# Mutating a nanobody against archaeal BtuD

The surface that this nanobody covers is made of a short strand, neighbouring helices and the loops around them, with hydrophobic side chains lying among charged ones. It belongs to an archaeal BtuD, the ATP-binding protein of a cobalamin importer. Every structure and outcome here is computed, and none comes from a binding experiment.

Target sequence: MLDVKDLAFSYTDEETLKCIEMCIKPGEFVALMGPNGSGKTTLMRCINKIMKVKRGSVEIDGDDVLSMNMEDIAKIVTTVPADTPLDFALSVRDFVSLGRAPFINSLWWESKEDEEIVDKAMYDMGITKYADRRLHELSSGERARVLLAKGVVQTPKVMLVDEPSAHLDIKYKIQVMEILKDLSRRTGLTILLASHDINLLTRFCDRIMLLSKGRIIDYGLPKDVITKESIREVFDIEVELVESGGILYILPTGSTMSAGEDN

Starting nanobody: QLQLVETGGGLVKPGGSLRLSCVVSGFTVSNGLLAWVRQAPGKELEWVSSILVRRGSTYYEDSVKGRFTISTDNAKNTLYLQMSSLKPEDTAVYYCARIEVRGHSLYYSHWGQGTQVTVSS

Backbone model:
């Protein structure tokens, strides 16, 4: 269980995050939905202690994350970025194996257990056949799965995924979301995912958290949180909502009449 | 006190061989991701070779593949670069470096002082 209470953060005097309250149950796949500048990435960086909060608490299964050292946090929380610098010529397998670094504190070779964890993560992400390729030889969709695999081998309780589909063709966007949903269902991994692809979030995530101007506006089931009004308030667009096969679809029909507000 | 100290550079004729050594203190090479990086006169730093020691995986820049061999002696806590079939284009200061992982990012965390390799007739 990820439990955040009264969390606030500021880069300057003005708070970027304001009194954040949220609780994510074990095994939930939760979307963090909001426009650019709403605080999505900042919130994730506060949860994993990369950013020093102004106030508040972060607990995972009762453990106070903000009181832990970074080595111990890396065993329970992982953050998977949208992409990574590719300056080094590593194989896929070697890159994924680096996710075991928090668990290797001795002079001994990588254990058989670590190898099995890496093999399983690569299999689950559908990248075993790329094991000997270098990262820069992969498509963006293949790299996204490699980044997920490296996160999985950290054996976290909570996975923070930041814009995992931002640079992908629609096919690969769907594949990444399917993998994340399957991972949460099959292993019970708790996932908090930030994305701009609003229809992917309503289709794949268990619950939606709407973030606007550093505040959580609403949190719950997609059908309860996503309304014409909430989308208009948070994203400044007009939409129609269509439900088909139990899935909510958001159909943009135009922007609001706020011309000249911010171009 | 993490330190990396390169030795073994010098002047050599084209086609010759050298072995560079990098003695490491302050961490154990068997746990390391280590690299050789070079800088030719007036040029940017160029990655040459890396080793992920725990897995025994070695990597080479295309222009040195088949001519250079990266290795370690874990008992001596030392990284090596065996260079053969040397060319004037290999003339550079060669640095030993440690690569560290932060999340999904890799970066050079520590550098040696470098050793000069000059390939000239």
């Amino acid at each position: 269980m990820l439990d955040v209470k009264d969390l606030a953060f500021s880069y300057t005097d003005e708070e970027t995050l304001k009194c954040i309250e949220m609780c994510i149950k074990p095994g939930e796949f939760v979307a963090l939905m909001g426009p650019n500048g709403s605080g999505k990435t900042t919130l994730m960086r506060c949860i994993n202690k990369i950013m020093k909060v102004k106030r508040g608490s972060v607990e995972i299964d009762g453990d106070d994350v903000l009181s832990m050292n970074m080595e111990d946090i890396a065993k329970i929380v992982t953050t998977v970025p949208a992409d990574t610098p590719l300056d080094f010529a590593l194989s896929v397998r070697d890159f994924v194996s680096l996710g075991r670094a928090p668990f290797i504190n001795s002079l001994w070779w990588e254990s058989k257990e670590d190898e099995e964890i890496v093999d399983k993560a690569m299999y689950d992400m559908g990248i075993t056949k790329y094991a000997d390729r270098r990262l820069h030889e992969l498509s963006s969709g293949e790299r996204a799965r490699v980044l997920l695999a490296k996160g999985v081998v950290q054996t976290p309780k909570v996975m923070l995924v930041d814009e995992p589909s931002a640079h992908l063709d629609i096919k690969y966007k769907i594949q990444v979301m399917e993998i994340l949903k399957d991972l949460s269902r099959r292993t019970g991994l708790t996932i908090l995912l930030a994305s701009h692809d609003i229809n992917l979030l309503t289709r794949f995530c268990d619950r939606i958290m709407l973030l606007s101007k550093g505040r959580i506006i609403d949190y719950g089931l997609p059908k309860d949180v996503i309304t014409k009004e909430s989308i208009r308030e948070v994203f400044d667009i007009e939409v129609e909502l269509v439900e088909s096969g139990g899935i909510l679809y958001i159909l943009p029909t135009g922007s609001t009449m706020s011309a000249g507000e911010d171009n | 006190q993490l330190q990396l100290v390169e030795t073994g550079g010098g002047l050599v004729k084209p086609g010759g061989s050298l072995r560079l050594s990098c003695v490491v203190s302050g961490f154990t090479v068997s746990n390391g991701l280590l690299a050789w990086v070079r800088q030719a006169p007036g040029k940017e730093l160029e990655w040459v070779s890396s080793i992920l020691v725990r897995r025994g995986s070695t990597y080479y820049e295309d222009s040195v593949k088949g001519r250079f061999t990266i290795s370690t002696d874990n008992a001596k806590n030392t990284l090596y670069l065996q260079m053969s079939s040397l060319k004037p284009e290999d003339t550079a200061v060669y640095y030993c470096a440690r690569i560290e992982v932060r999340g999904h990012s890799l970066y050079y965390s520590h550098w040696g002082q470098g050793t000069q390799v000059t390939v000239s007739s």

Residues are numbered sequentially along each chain, not by an antibody convention. The binder's variable loops are called CDR1, CDR2 and CDR3.

## His104Phe

Binder His104, in CDR3, sits among target Val80, Pro81, Phe95, Leu147 and Lys150, and hydrogen-bonds to the backbones of Thr79 and Leu147. Given His104Phe, the model expects greatly improved binding over the starting design, and this mutant becomes the best design so far.

Phenylalanine gives up the side-chain hydrogen bonds and the contact with target Phe95. It keeps the other packing partners and a hydrogen bond from its own backbone to target Thr84. The pocket is largely nonpolar, counting the hydrocarbon stem of Lys150, so it probably suits a ring that sheds water more easily than histidine does.

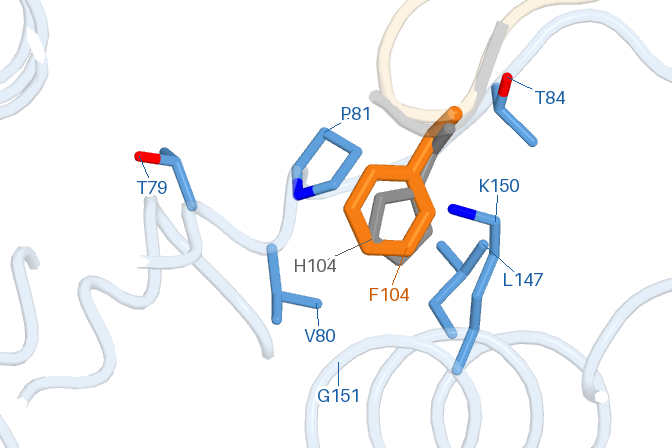
His104Phe, with the old side chain in gray, the new one in orange, and target residues including Val80, Pro81, Leu147 and Lys150 in blue. Each close-up shows one of several predicted models, with close polar atoms joined by dashes; the text counts only contacts that most of the models share.

## Phe104Asp

Aspartate replaces the binder ring that rests against target Val80, Pro81, Leu147 and Lys150. The predicted effect, relative to the best design so far, is to reduce binding sharply.

The model cannot place this mutant reliably, so there are no new contacts to read. A likely cost is that a short, charged side chain would have to lose its water while replacing little of the ring's packing.

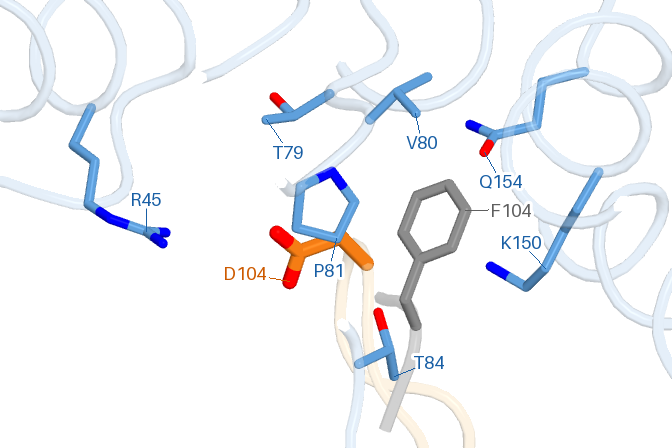
Phe104Asp, shown with target Arg45, Val80, Pro81, Lys150 and Gln154.

## Ser57Lys

In CDR2, binder Ser57 hydrogen-bonds to target Asp94. The Ser57Lys mutant behaves in the model as a severely compromised binder beside the best design so far.

No dependable arrangement of the complex emerges. Lysine near aspartate looks attractive, but binder Arg55 and Tyr59 already engage Asp94. A long cation may find no room there, and may also be repelled by Arg55.

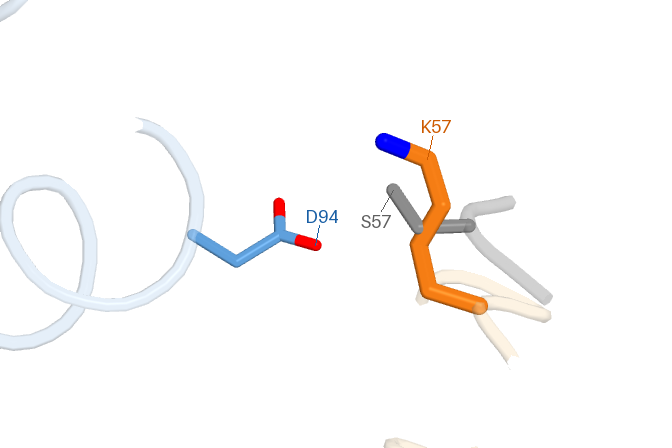
Ser57Lys beside target Asp94.

## Phe104Trp

This mutation enlarges the binder ring held between target Val80, Pro81, Leu147 and Lys150. The binder with Phe104Trp is predicted to underperform the best design so far by a wide margin.

Its position on the target is uncertain. Aromatic character alone seems insufficient, perhaps because tryptophan's fused rings are the wrong shape for the pocket.

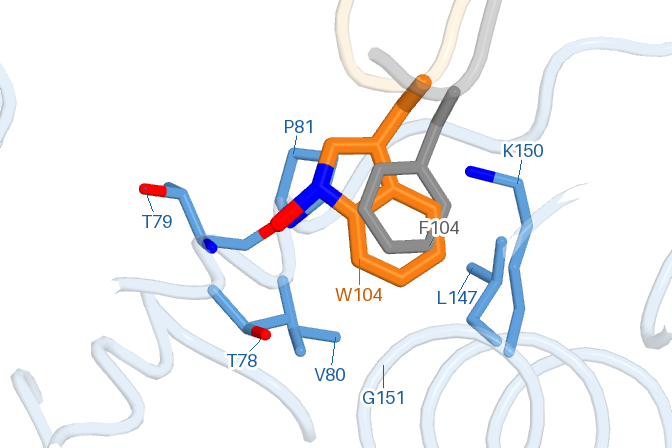
Phe104Trp among target Thr79, Val80, Pro81, Leu147 and Lys150.

## Gly103Ala and Phe104Val

Binder Gly103 makes a backbone hydrogen bond to target Lys150, while Phe104 reaches across the pocket from target Val80 and Pro81 to Leu147 and Lys150. Given both mutations, the model expects much weaker binding than for the best design so far.

Ala103 keeps the backbone bond. Val104 touches target Thr79, Val80 and Pro81, but loses Leu147, Lys150 and the bond to Thr84. New packing of binder Leu52 on target Leu98, and of binder Tyr59 on target Asp94, does not compensate. Valine may be too short to span the pocket, although its effect cannot be separated from that of the alanine.

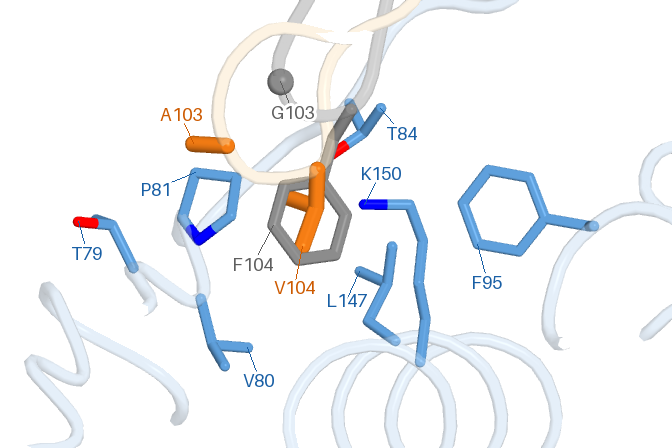
Gly103Ala and Phe104Val with target Thr79, Val80, Pro81, Thr84 and Lys150.

## Phe104Thr

Threonine, branched and partly polar, replaces the binder phenylalanine that bridges target Val80 and Leu147. What this does to predicted binding is lower it far below that of the best design so far.

The mutant yields no trustworthy placement. Lost nonpolar packing is a plausible contributor, but there are no contacts to confirm it.

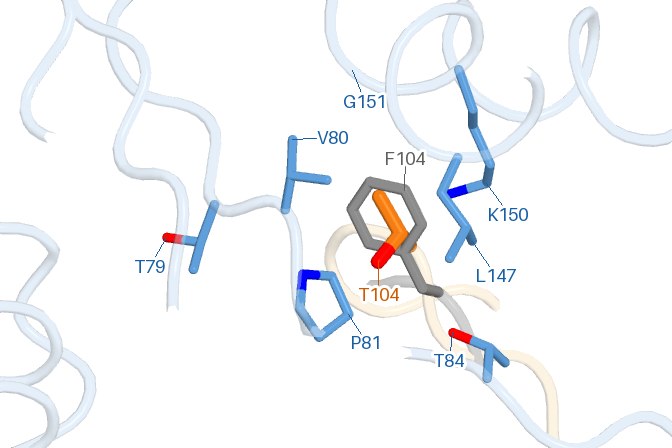
Phe104Thr with target Val80, Pro81, Thr84, Leu147 and Lys150.

## Val101Gln and Ser105Thr

In CDR3, binder Val101 leans on target Leu98, and binder Ser105 only grazes target Pro85. The double mutant behaves in the model as an improved binder, and both mutations join Phe104 in the new best design so far.

Gln101 still lies against target Leu98, and adds hydrogen bonds to that residue's backbone and to target Lys150. Thr105 merely brushes target Thr84 and Pro85. Glutamine can pack with its stem while its amide both donates and accepts hydrogen bonds, which offers a possible explanation. Because the mutations arrive together, however, the gain belongs to the pair.

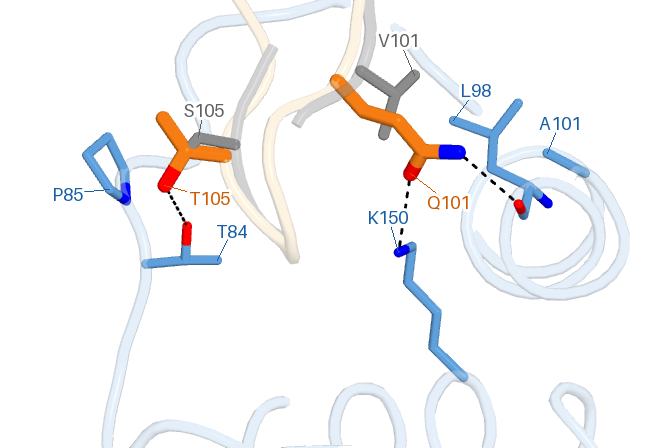
Val101Gln and Ser105Thr with target Thr84, Pro85, Leu98, Ala101 and Lys150.

## Gln101Val and Phe104His

These mutations restore the starting residues while keeping Thr105. They remove binder Gln101, bonded to target Leu98 and Lys150, and binder Phe104, whose pocket contacts now include target Thr79. The resulting binder is predicted to fall far short of the best design so far.

Val101 scarcely reaches target Leu98 and Lys150. His104 recovers its bonds to the target backbone at Thr79 and Leu147, and binder Arg55 and Leu106 gain packing on target Asp94 and Phe95, respectively. The loss cannot be divided between the mutations, but it agrees with the earlier preference for phenylalanine over histidine.

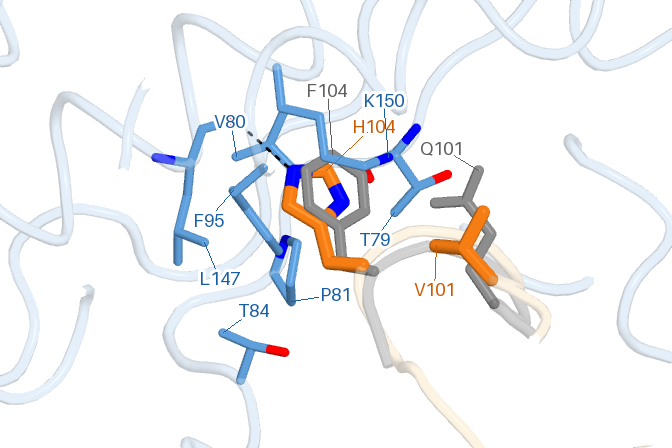
Gln101Val and Phe104His with target Thr79, Val80, Phe95, Leu147 and Lys150.

## Gln101Phe

Here a ring replaces the binder amide that hydrogen-bonds to target Lys150 and the Leu98 backbone. Given Gln101Phe, the model expects binding that is greatly diminished from the best design so far.

Phe101 contacts target Leu98 and Ala101 but cannot make those bonds. Binder Phe104 gains contact with target Phe95, while binder Leu106 loses target Leu98. The ring probably sacrifices useful polar interactions and disturbs neighbouring packing as well.

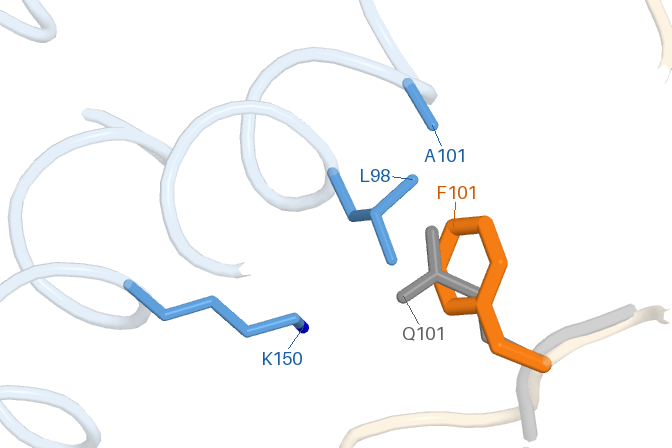
Gln101Phe beside target Leu98, Ala101 and Lys150.

## Phe104Arg

Arginine takes the place of the binder ring lying against target Thr79, Val80, Pro81, Leu147 and Lys150. Its computed effect, relative to the best design so far, is a steep reduction in binding.

The model settles on no reliable complex. Putting a positive charge into a mostly nonpolar pocket, next to target Lys150, is likely to be costly.

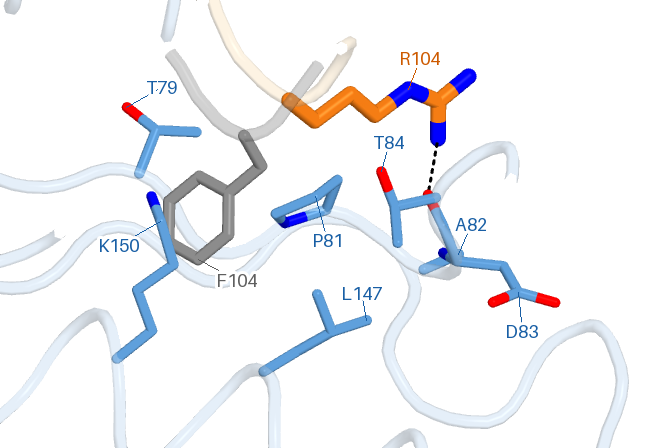
Phe104Arg with target Pro81, Asp83, Thr84, Leu147 and Lys150.

## Phe104Ser

This mutation leaves only a small hydroxyl side chain where binder Phe104 spans target Thr79, Val80, Pro81, Leu147 and Lys150. In the model it behaves as a compromised binder, plainly behind the best design so far, though by less than the arginine mutant.

Ser104 packs only against target Pro81. Binder Gly103 loses its bond to target Lys150, and binder Leu33 leaves target Leu90. Meanwhile binder Trp47 meets target Phe88, binder Leu106 meets target Leu86, and the binder's Tyr60 backbone bonds to target Arg134.

This rearrangement may partly offset an emptied pocket. The contacts do not explain why serine costs less than threonine, which is compared with an earlier design.

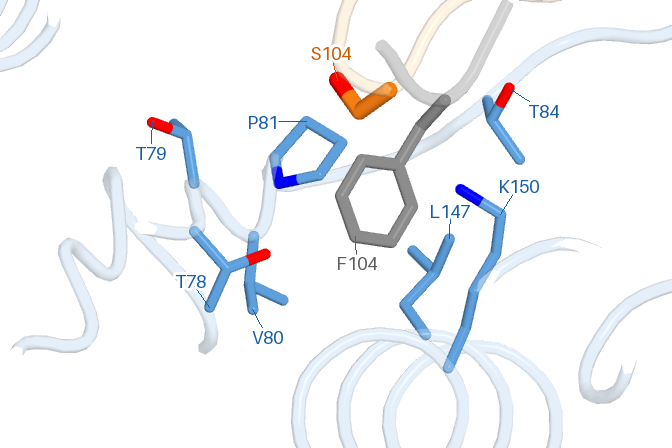
Phe104Ser with target Thr79, Val80, Pro81, Leu147 and Lys150.

## Phe104Leu

Binder Phe104 fills the pocket with a flat ring and bonds through its backbone to target Thr84. The binder with Phe104Leu is predicted to underperform the best design so far, clearly but not drastically.

Leucine keeps the ring's packing partners and adds target Thr78 and Gly151. Its backbone bonds to target Lys150 instead of Thr84, and binder Gly103 loses its own bond to Lys150. Further away, binder Arg55 shifts from target Arg93 to Ser97, and binder Tyr59 and Tyr60 gain contacts. Touching more residues need not mean a better fit, and the flat ring may seat the loop more favorably.

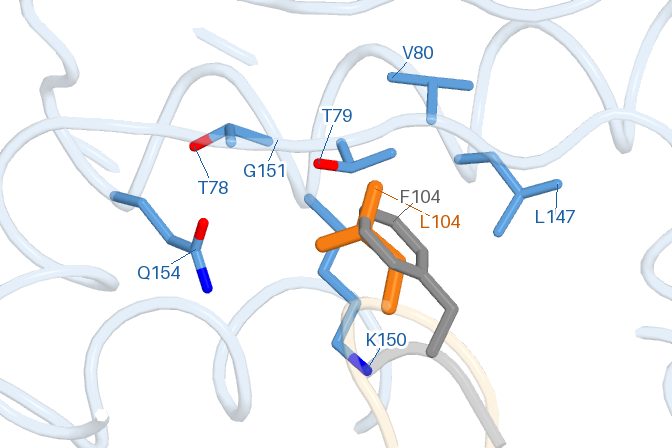
Phe104Leu among target Thr78, Thr79, Val80, Leu147, Lys150 and Gly151.

## Leu52Lys

In CDR2, binder Leu52 rests on the target helix at Asp94 and Leu98. Given Leu52Lys, the model expects far poorer binding than for the best design so far.

Lys52 stays against target Asp94 and hydrogen-bonds to target Ser97, but forms no salt bridge and leaves Leu98. Binder Arg54 also loses contact with target Ile104. The new bond probably cannot repay the lost hydrophobic contact and the partial burial of a charge.

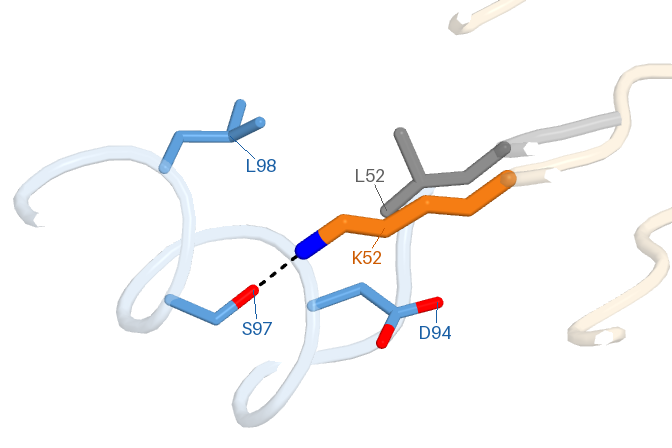
Leu52Lys beside target Asp94, Ser97 and Leu98.

## Ile99Phe

Binder Ile99, in CDR3, packs against target Phe88. What Ile99Phe does to predicted binding, relative to the best design so far, is reduce it greatly.

Phe99 still touches target Phe88, and binder Arg55 gains contact with target Glu110, so the contacts do not explain the loss. Crowding is one possibility, since binder Leu106 and Tyr108 share the same target ring.

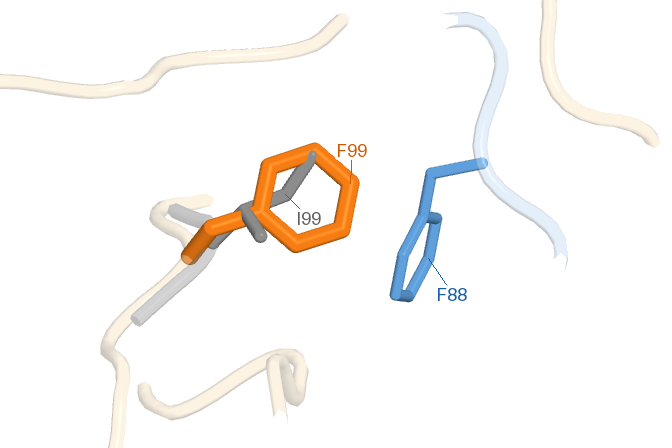
Ile99Phe beside target Phe88.

## The design with Val101Gln, His104Phe and Ser105Thr

The best design overall carries these three CDR3 mutations and is predicted to bind far better than the starting nanobody.

Final sequence: QLQLVETGGGLVKPGGSLRLSCVVSGFTVSNGLLAWVRQAPGKELEWVSSILVRRGSTYYEDSVKGRFTISTDNAKNTLYLQMSSLKPEDTAVYYCARIEQRGFTLYYSHWGQGTQVTVSS

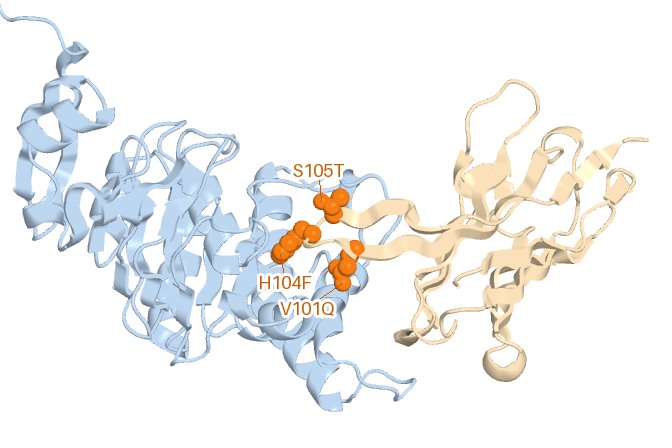
The whole final complex, with the target in pale blue, the binder in pale orange, and binder Gln101, Phe104 and Thr105 as orange spheres.

## What this surface wants from a binder

The predictions favor phenylalanine at binder position 104, in the pocket formed by target Thr79, Val80, Pro81, Leu147 and Lys150. Leucine and serine fall plainly short there, while histidine, tryptophan, threonine, aspartate and arginine fall far short, as does valine paired with Ala103. At binder position 101 they favor glutamine, carried forward together with Thr105, whose amide reaches target Lys150 and the Leu98 backbone.

The rest of the modelled interface comes from the starting design. Binder Ile99, Leu106 and Tyr108 gather around target Phe88, and binder Leu33 and Trp47 cover target Leu90 and Ala89. Binder Arg55, Ser57 and Tyr59 supply polar partners for target Asp94, with nonpolar Leu52 alongside. The predictions argue against lysine at binder position 52 or 57, despite the nearby acid, and against phenylalanine at 99 or 101, despite the hydrophobic neighbours.